# Computational notebook: antibody designs against a tetraphosphatase

Target, the Bis(5'-nucleosyl)-tetraphosphatase [asymmetrical] from unclassified Candidatus Peregrinibacteria: MSLILKTIGAILYRIENNQILYLLLQYPDKAWGFPKGIQDTGETFEQTAKREIWEETGIKKLELDTNHKFEFDYFCFYDGIKHHKFATLFLAKTEDKKVKISHEHLNFEWLNFEDALQKLTYDNNKRILKQAQEIIDKEKLGQ

Starting binder, an antibody Fv with a heavy chain (HC) and a light chain (LC), each numbered sequentially: VH: EVQLVESGGGLVQPGGSLRLSCAASGFDIERFRISWVRQAPGKGLEWVASIYLFTKLIDYADSVKGRFTISADTSKNTAYLQMNSLRAEDTAVYYCARMRGKNEKEYLWGQGTLVTVSS VL: DIQMTQSPSSLSASVGDRVTITCRASQDVDVRLAWYQQKPGKAPKLLIYSIALRRSGVPSRFSGSGSGTDFTLTISSLQPEDFATYYCQQSQFVPLTFGQGTKVEIK

Everything below, structures and outcomes alike, is computed by a structure prediction model; no binding has been measured.

## HC F32W + HC Y52Q + HC F54T

Assuming the binder acquires HC F32W + HC Y52Q + HC F54T, the complex with the target is predicted to be less stable. The starting design stays the current lead. There, HC Tyr52 and HC Phe54, both in CDR-H2, cover a helical patch of the target: Tyr52 lies on Arg51 and Glu55 and hydrogen-bonds to Glu55, while Phe54 rests on Lys50, Arg51 and Trp54. HC Phe32, in CDR-H1, only grazes target His103. With the swaps, none of the three positions has a dependable placement. Losing two aromatic rings from the helix is a plausible cause, but the three swaps cannot be separated.

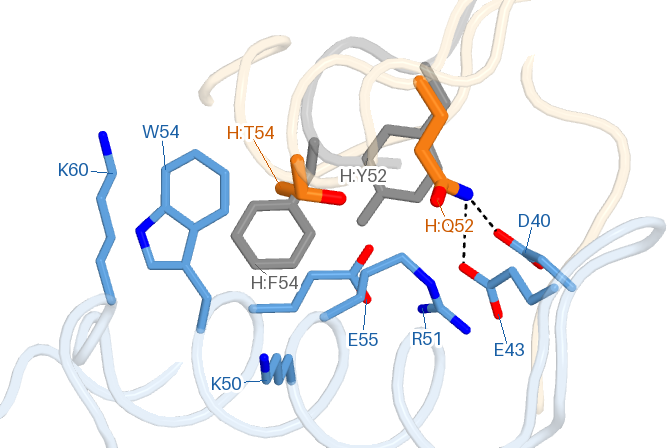
HC Y52Q and HC F54T near target residues Asp40, Glu43, Lys50, Arg51, Trp54, Glu55 and Lys60, with old side chains gray, new ones orange and the target blue. Each close-up shows one of several predicted models, with close polar atoms joined by dashes; only those that persist from model to model count as bonds in the text.

## HC Y52N

`log: mut=HC Y52N vs ref=current lead -> equivalent (predicted)`

The current lead is unchanged. HC Tyr52 gives up its packing on target Arg51 and Glu55 and its hydrogen bond to Glu55; the smaller Asn52 makes only slight contact with target Asp40 and Arg51. Elsewhere, HC Arg31 now touches Glu55 and HC Phe54 reaches Lys60. These gains may offset what the tyrosine gave, so in this setting its ring looks replaceable.

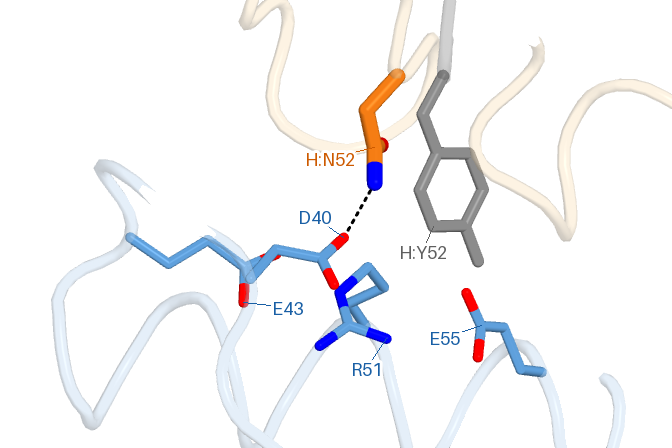
HC Y52N beside target residues Asp40, Glu43, Arg51 and Glu55.

## HC E30Q + LC F93L

Here HC E30Q + LC F93L is examined. Binding to the target is predicted to be diminished by it, and the current lead stays. HC Glu30, in CDR-H1, lies against target Trp54 and forms a salt bridge with target Lys60. LC Phe93, in CDR-L3, has only a light touch on Thr41. Neither new side chain is placed reliably. Glutamine is close to glutamate in size but uncharged, so it cannot keep the salt bridge; that may be the main loss, though the light-chain swap could contribute.

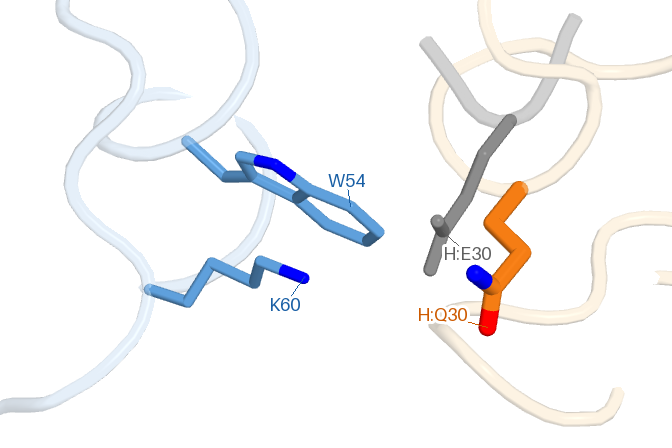
HC E30Q beside target residues Trp54 and Lys60.

## HC R100G

Assuming the binder acquires HC R100G, the complex is predicted to be less stable, and the current lead is kept. HC Arg100, in CDR-H3, forms a salt bridge with target Asp40. Glycine has no side chain to replace it, and its position in the new model is uncertain. Since this swap stands alone, the result does belong to position 100, and the lost charge pairing is the likely reason.

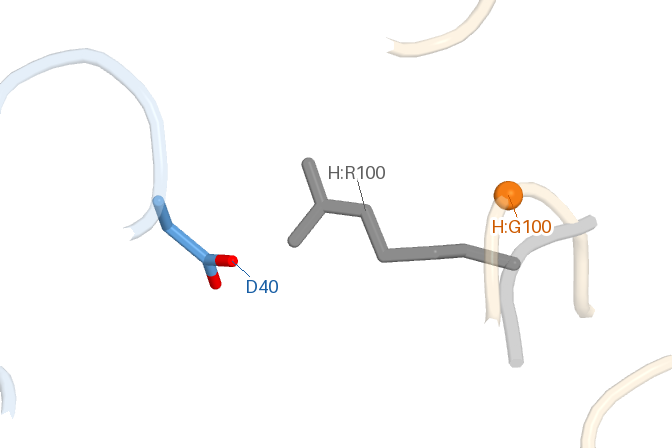
HC R100G laid onto the earlier design's pose, with target residue Asp40.

## HC N103D

`log: mut=HC N103D vs ref=current lead -> better (predicted)`

This design becomes the current lead. HC Asn103, in CDR-H3, has faint contact with target His103 and Glu104; Asp103 sits more firmly against Glu104. HC Phe54 also gains contact with target Lys60. The contacts do not explain the improvement: aspartate and Glu104 are both negative, a pairing that would normally be unfavorable.

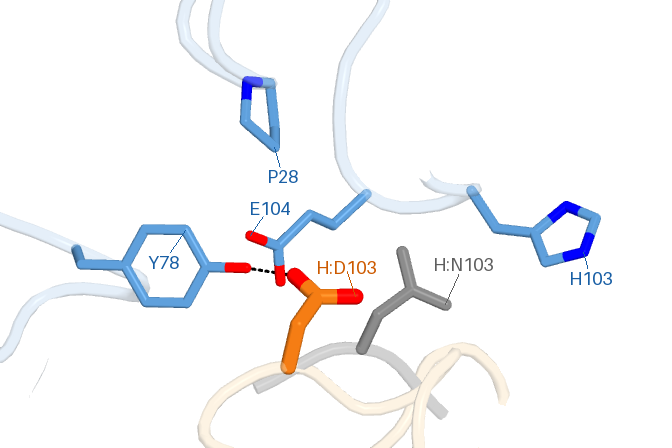
HC N103D beside target residues Pro28, Tyr78, His103 and Glu104.

## HC L57I + HC G101P + LC L96F

Here HC L57I + HC G101P + LC L96F is examined. Binding to the target is predicted to be enhanced by it, and the design becomes the current lead. None of the three original residues has a steady contact. Afterwards LC Phe96, in CDR-L3, lies on target Thr41, HC Pro101, in CDR-H3, brushes Ile38, Asp40 and Thr41, and HC Ile57, in CDR-H2, comes near Gly42. HC Tyr52 shifts too, trading Arg51 and its hydrogen bond to Glu55 for contact with Asp40 and a hydrogen bond to Glu43. Fuller coverage of the target's 38–43 loop may help, but no single swap can take the credit.

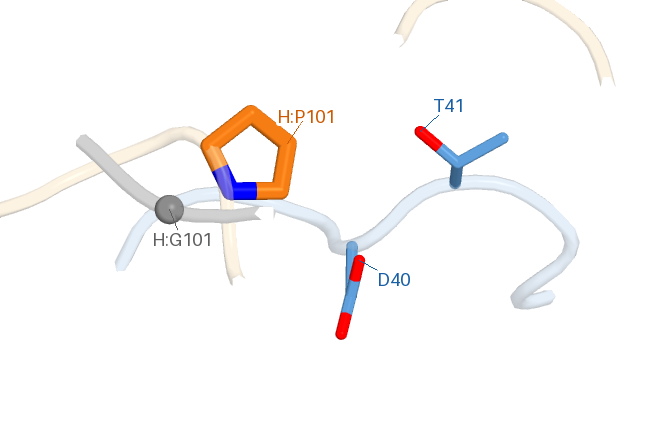
HC G101P beside target residues Asp40 and Thr41, with the old binder laid onto the new pose.

## LC R32L + LC L53Y

Assuming the binder acquires LC R32L + LC L53Y, the complex is predicted to be less stable; the current lead remains. LC Arg32, in CDR-L1, hydrogen-bonds to the backbone of target Gln39 and to Thr41, whereas Leu32 just grazes Thr41. LC Leu53, in CDR-L2, sits on target Leu3, Tyr78 and Ile81; Tyr53 keeps Leu3 and adds packing and a hydrogen bond at His83. LC Ala52 loses Met1. Leucine's side chain cannot hydrogen-bond, which may outweigh the gain at His83, but the pair is not separated here.

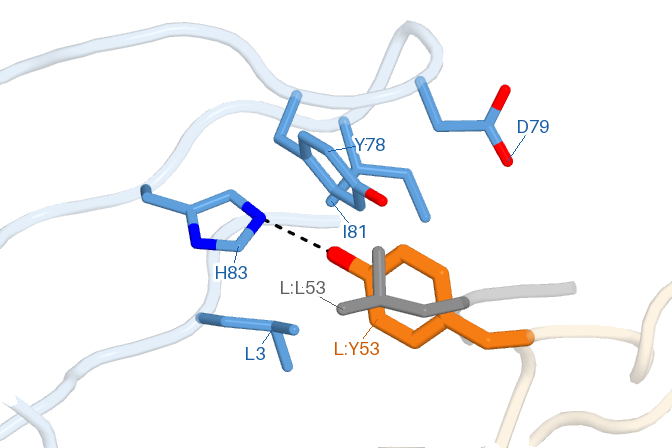
LC L53Y beside target residues Leu3, Tyr78, Asp79, Ile81 and His83.

## HC F54Y + LC S50L

`log: mut=HC F54Y + LC S50L vs ref=current lead -> better (predicted)`

This design becomes the current lead. HC Phe54 covers target Gln47, Lys50, Arg51 and Trp54. Tyr54 keeps Gln47 and Arg51 and hydrogen-bonds to the backbone of both. LC Ser50, in CDR-L2, is near Leu3 only; Leu50 lightly touches Leu3, Leu5 and Ile38. HC Thr55 and HC Ile57 also settle against Glu43 and Gly42. Tyrosine's added polarity and leucine's greasiness both suit their surroundings, so either swap, or both, could be responsible.

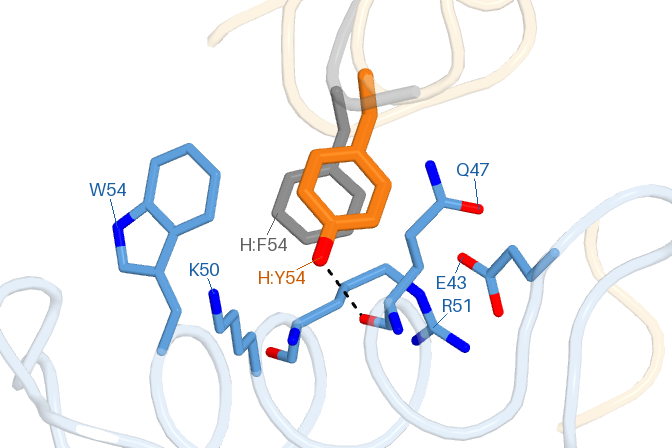
HC F54Y beside target residues Glu43, Gln47, Lys50, Arg51 and Trp54.

## HC Y52R + HC E104Y

Here HC Y52R + HC E104Y is examined. Binding to the target is predicted to be diminished by it, so the current lead holds. HC Tyr52 touches target Asp40 and Glu43 and hydrogen-bonds to Glu43 and Arg51. Arg52 instead forms salt bridges with Asp40 and Glu55, but brings its positive charge close to target Arg51. HC Tyr104, in CDR-H3, gains contact with target Tyr78, while HC Tyr54 loses its contacts with Gln47. Repulsion from Arg51 may offset the new salt bridges, though the second swap clouds the reading.

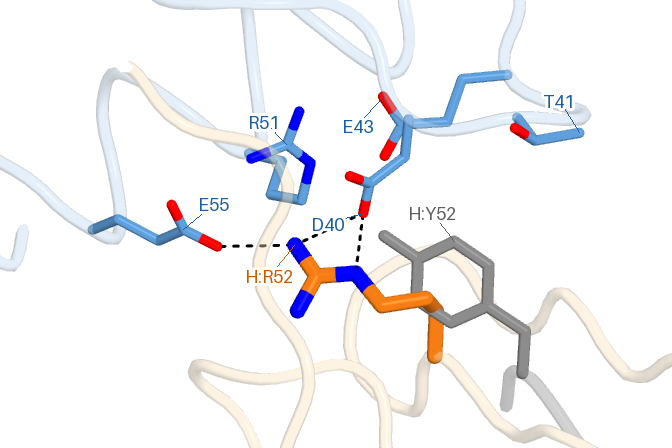
HC Y52R beside target residues Asp40, Thr41, Glu43, Arg51 and Glu55.

## HC R31K + HC Y54F + HC E104Y

Assuming the binder acquires HC R31K + HC Y54F + HC E104Y, the complex is predicted to be as stable as before, and the current lead stays. HC Lys31 keeps Arg31's place against target Trp54. HC Phe54 gives up the hydrogen bonds to the backbone of Gln47 and Arg51 but regains Lys50 and Trp54. Position 104 has no steady contact before or after. The positive charge at 31 and the aromatic ring at 54 both survive, which may be why little changes, though opposing effects could also cancel.

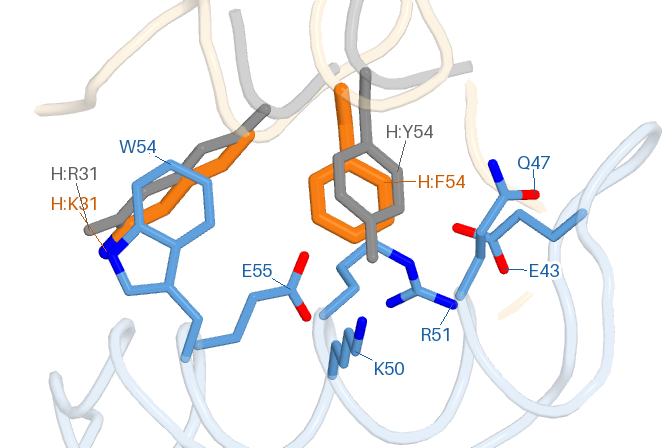
HC Y54F and HC R31K beside target residues Glu43, Gln47, Lys50, Arg51, Trp54 and Glu55.

## LC V94L

`log: mut=LC V94L vs ref=current lead -> equivalent (predicted)`

The current lead is unchanged. Valine and leucine at this CDR-L3 position both make only marginal contact with target Thr41. One small greasy side chain replaces another at the edge of the interface, so a neutral result is unsurprising.

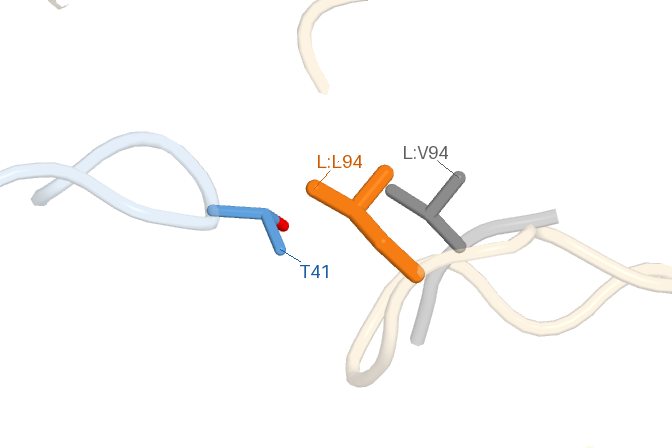
LC V94L beside target residue Thr41.

## LC R32M

Here LC R32M is examined. Binding to the target is predicted to be greatly diminished by it, and the current lead is kept. LC Arg32 hydrogen-bonds to the backbone of target Gln39; Met32 turns to packing on Ile38. HC Tyr52 also leaves Asp40 and Glu43 for Arg51, while HC Arg31 gains hydrogen bonds to the backbone of Trp54 and Glu55. Methionine offers neither arginine's charge nor its hydrogen bonding, and the greasy contact apparently does not compensate.

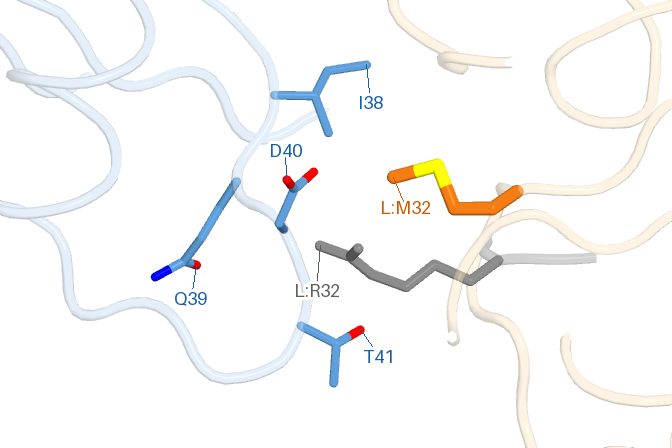
LC R32M beside target residues Ile38, Gln39, Asp40 and Thr41.

## LC V31R

Assuming the binder acquires LC V31R, the complex is predicted to be less stable, and the current lead stays. LC Val31, in CDR-L1, lightly touches target Leu3, Ile4 and Leu5. Arg31 makes more contact, lying on Leu3 and Ile4 and hydrogen-bonding to the backbone of Ile4, yet LC Ile51 loses Met1 and Leu3. A charged side chain probably fits poorly on this greasy strand.

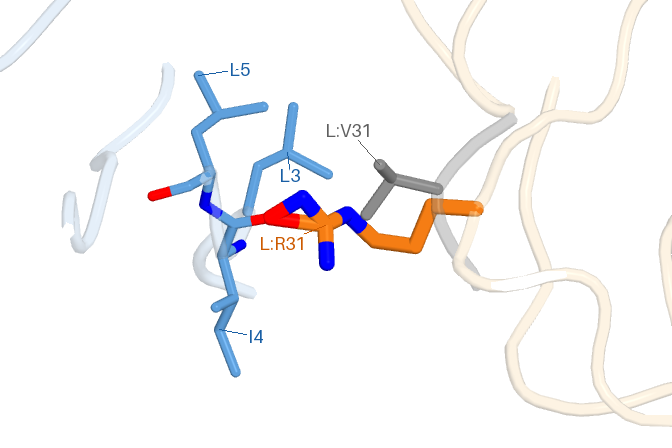
LC V31R beside target residues Leu3, Ile4 and Leu5.

## HC Y52R + LC A52V

`log: mut=HC Y52R + LC A52V vs ref=current lead -> worse (predicted)`

The current lead remains. HC Arg52 again pairs with target Asp40 and Glu55 while crowding Arg51, and HC Tyr54 again loses Gln47. LC Val52, in CDR-L2, exchanges Ala52's contact with Met1 for Leu3 and Ile81. The like charges at Arg51 may again be costly, but the light-chain swap could share the blame.

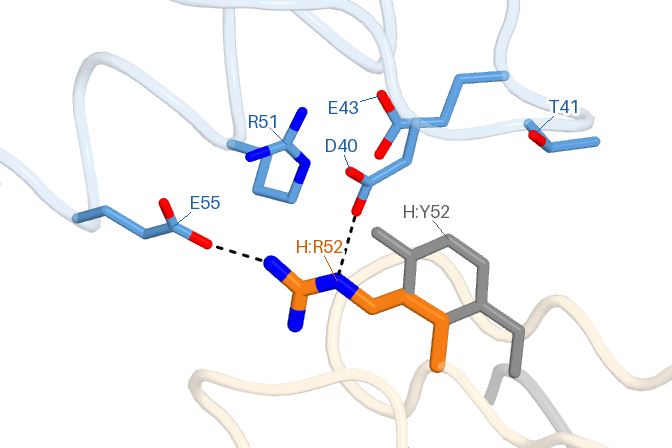
HC Y52R beside target residues Asp40, Thr41, Glu43, Arg51 and Glu55.

## HC R31W + LC L50D

Here HC R31W + LC L50D is examined. Binding to the target is predicted to be greatly diminished by it, and the current lead stays. HC Trp31 covers more of the target than Arg31 did, reaching Arg51 and Lys60 as well as Trp54. LC Asp50 keeps faint contact with Leu3 and Leu5 but loses Ile38. A negative charge beside greasy residues is a plausible cost, yet the two swaps are not separated.

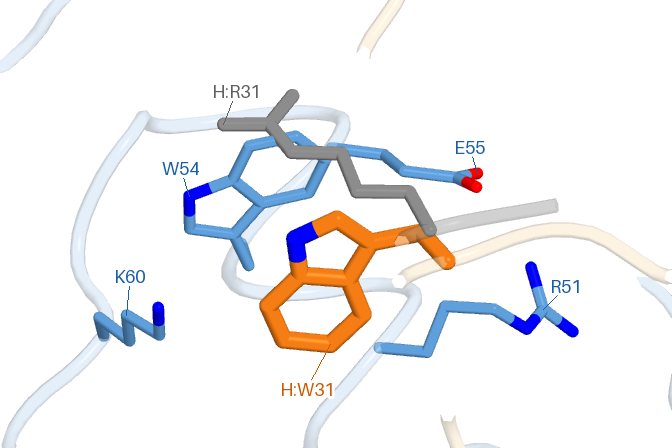
HC R31W beside target residues Arg51, Trp54, Glu55 and Lys60.

## The best design overall

The best design is the one that introduced HC F54Y + LC S50L. It also carries HC N103D, HC L57I, HC G101P and LC L96F, and is predicted to bind far better than the start.

Final binder, HC and LC: VH: EVQLVESGGGLVQPGGSLRLSCAASGFDIERFRISWVRQAPGKGLEWVASIYLYTKIIDYADSVKGRFTISADTSKNTAYLQMNSLRAEDTAVYYCARMRPKDEKEYLWGQGTLVTVSS VL: DIQMTQSPSSLSASVGDRVTITCRASQDVDVRLAWYQQKPGKAPKLLIYLIALRRSGVPSRFSGSGSGTDFTLTISSLQPEDFATYYCQQSQFVPFTFGQGTKVEIK

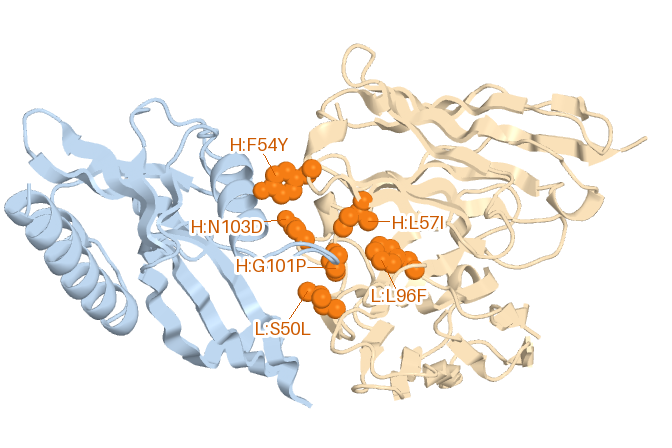
The whole final complex, with the target pale blue, the binder pale orange and the side chains that differ from the start shown as orange spheres.

## What this target wants from a binder

The predictions favor matching three neighboring surfaces. On the acidic and polar 38–43 loop, they favor arginine at HC 100 and LC 32. Each does worse when replaced alone, and LC 32 tolerates neither leucine (tested with a partner) nor methionine. Phenylalanine at LC 96 and proline at HC 101 arrive together in an improved design, so their separate value is open.

On the helix around Gln47 to Glu55, an aromatic ring at HC 54 looks useful, with tyrosine and phenylalanine both workable. Glutamate at HC 30 suits Lys60, though its only test included a second swap. HC 31 seems to accept arginine or lysine. HC 52 is subtler: asparagine matches tyrosine in the starting design, while arginine appears only in weaker combinations, so extra positive charge near Arg51 is best avoided.

On the greasy strand around Leu3 to Leu5, the predictions favor small or medium greasy side chains from the light chain. Valine at LC 31 is preferred to arginine, and leucine at LC 50 sits in the best design, while aspartate there appears in a much weaker pair. More contact alone is no guide: arginine at LC 31 gains contacts and still loses ground. Aspartate at HC 103 is favored too, for reasons the contacts leave unexplained.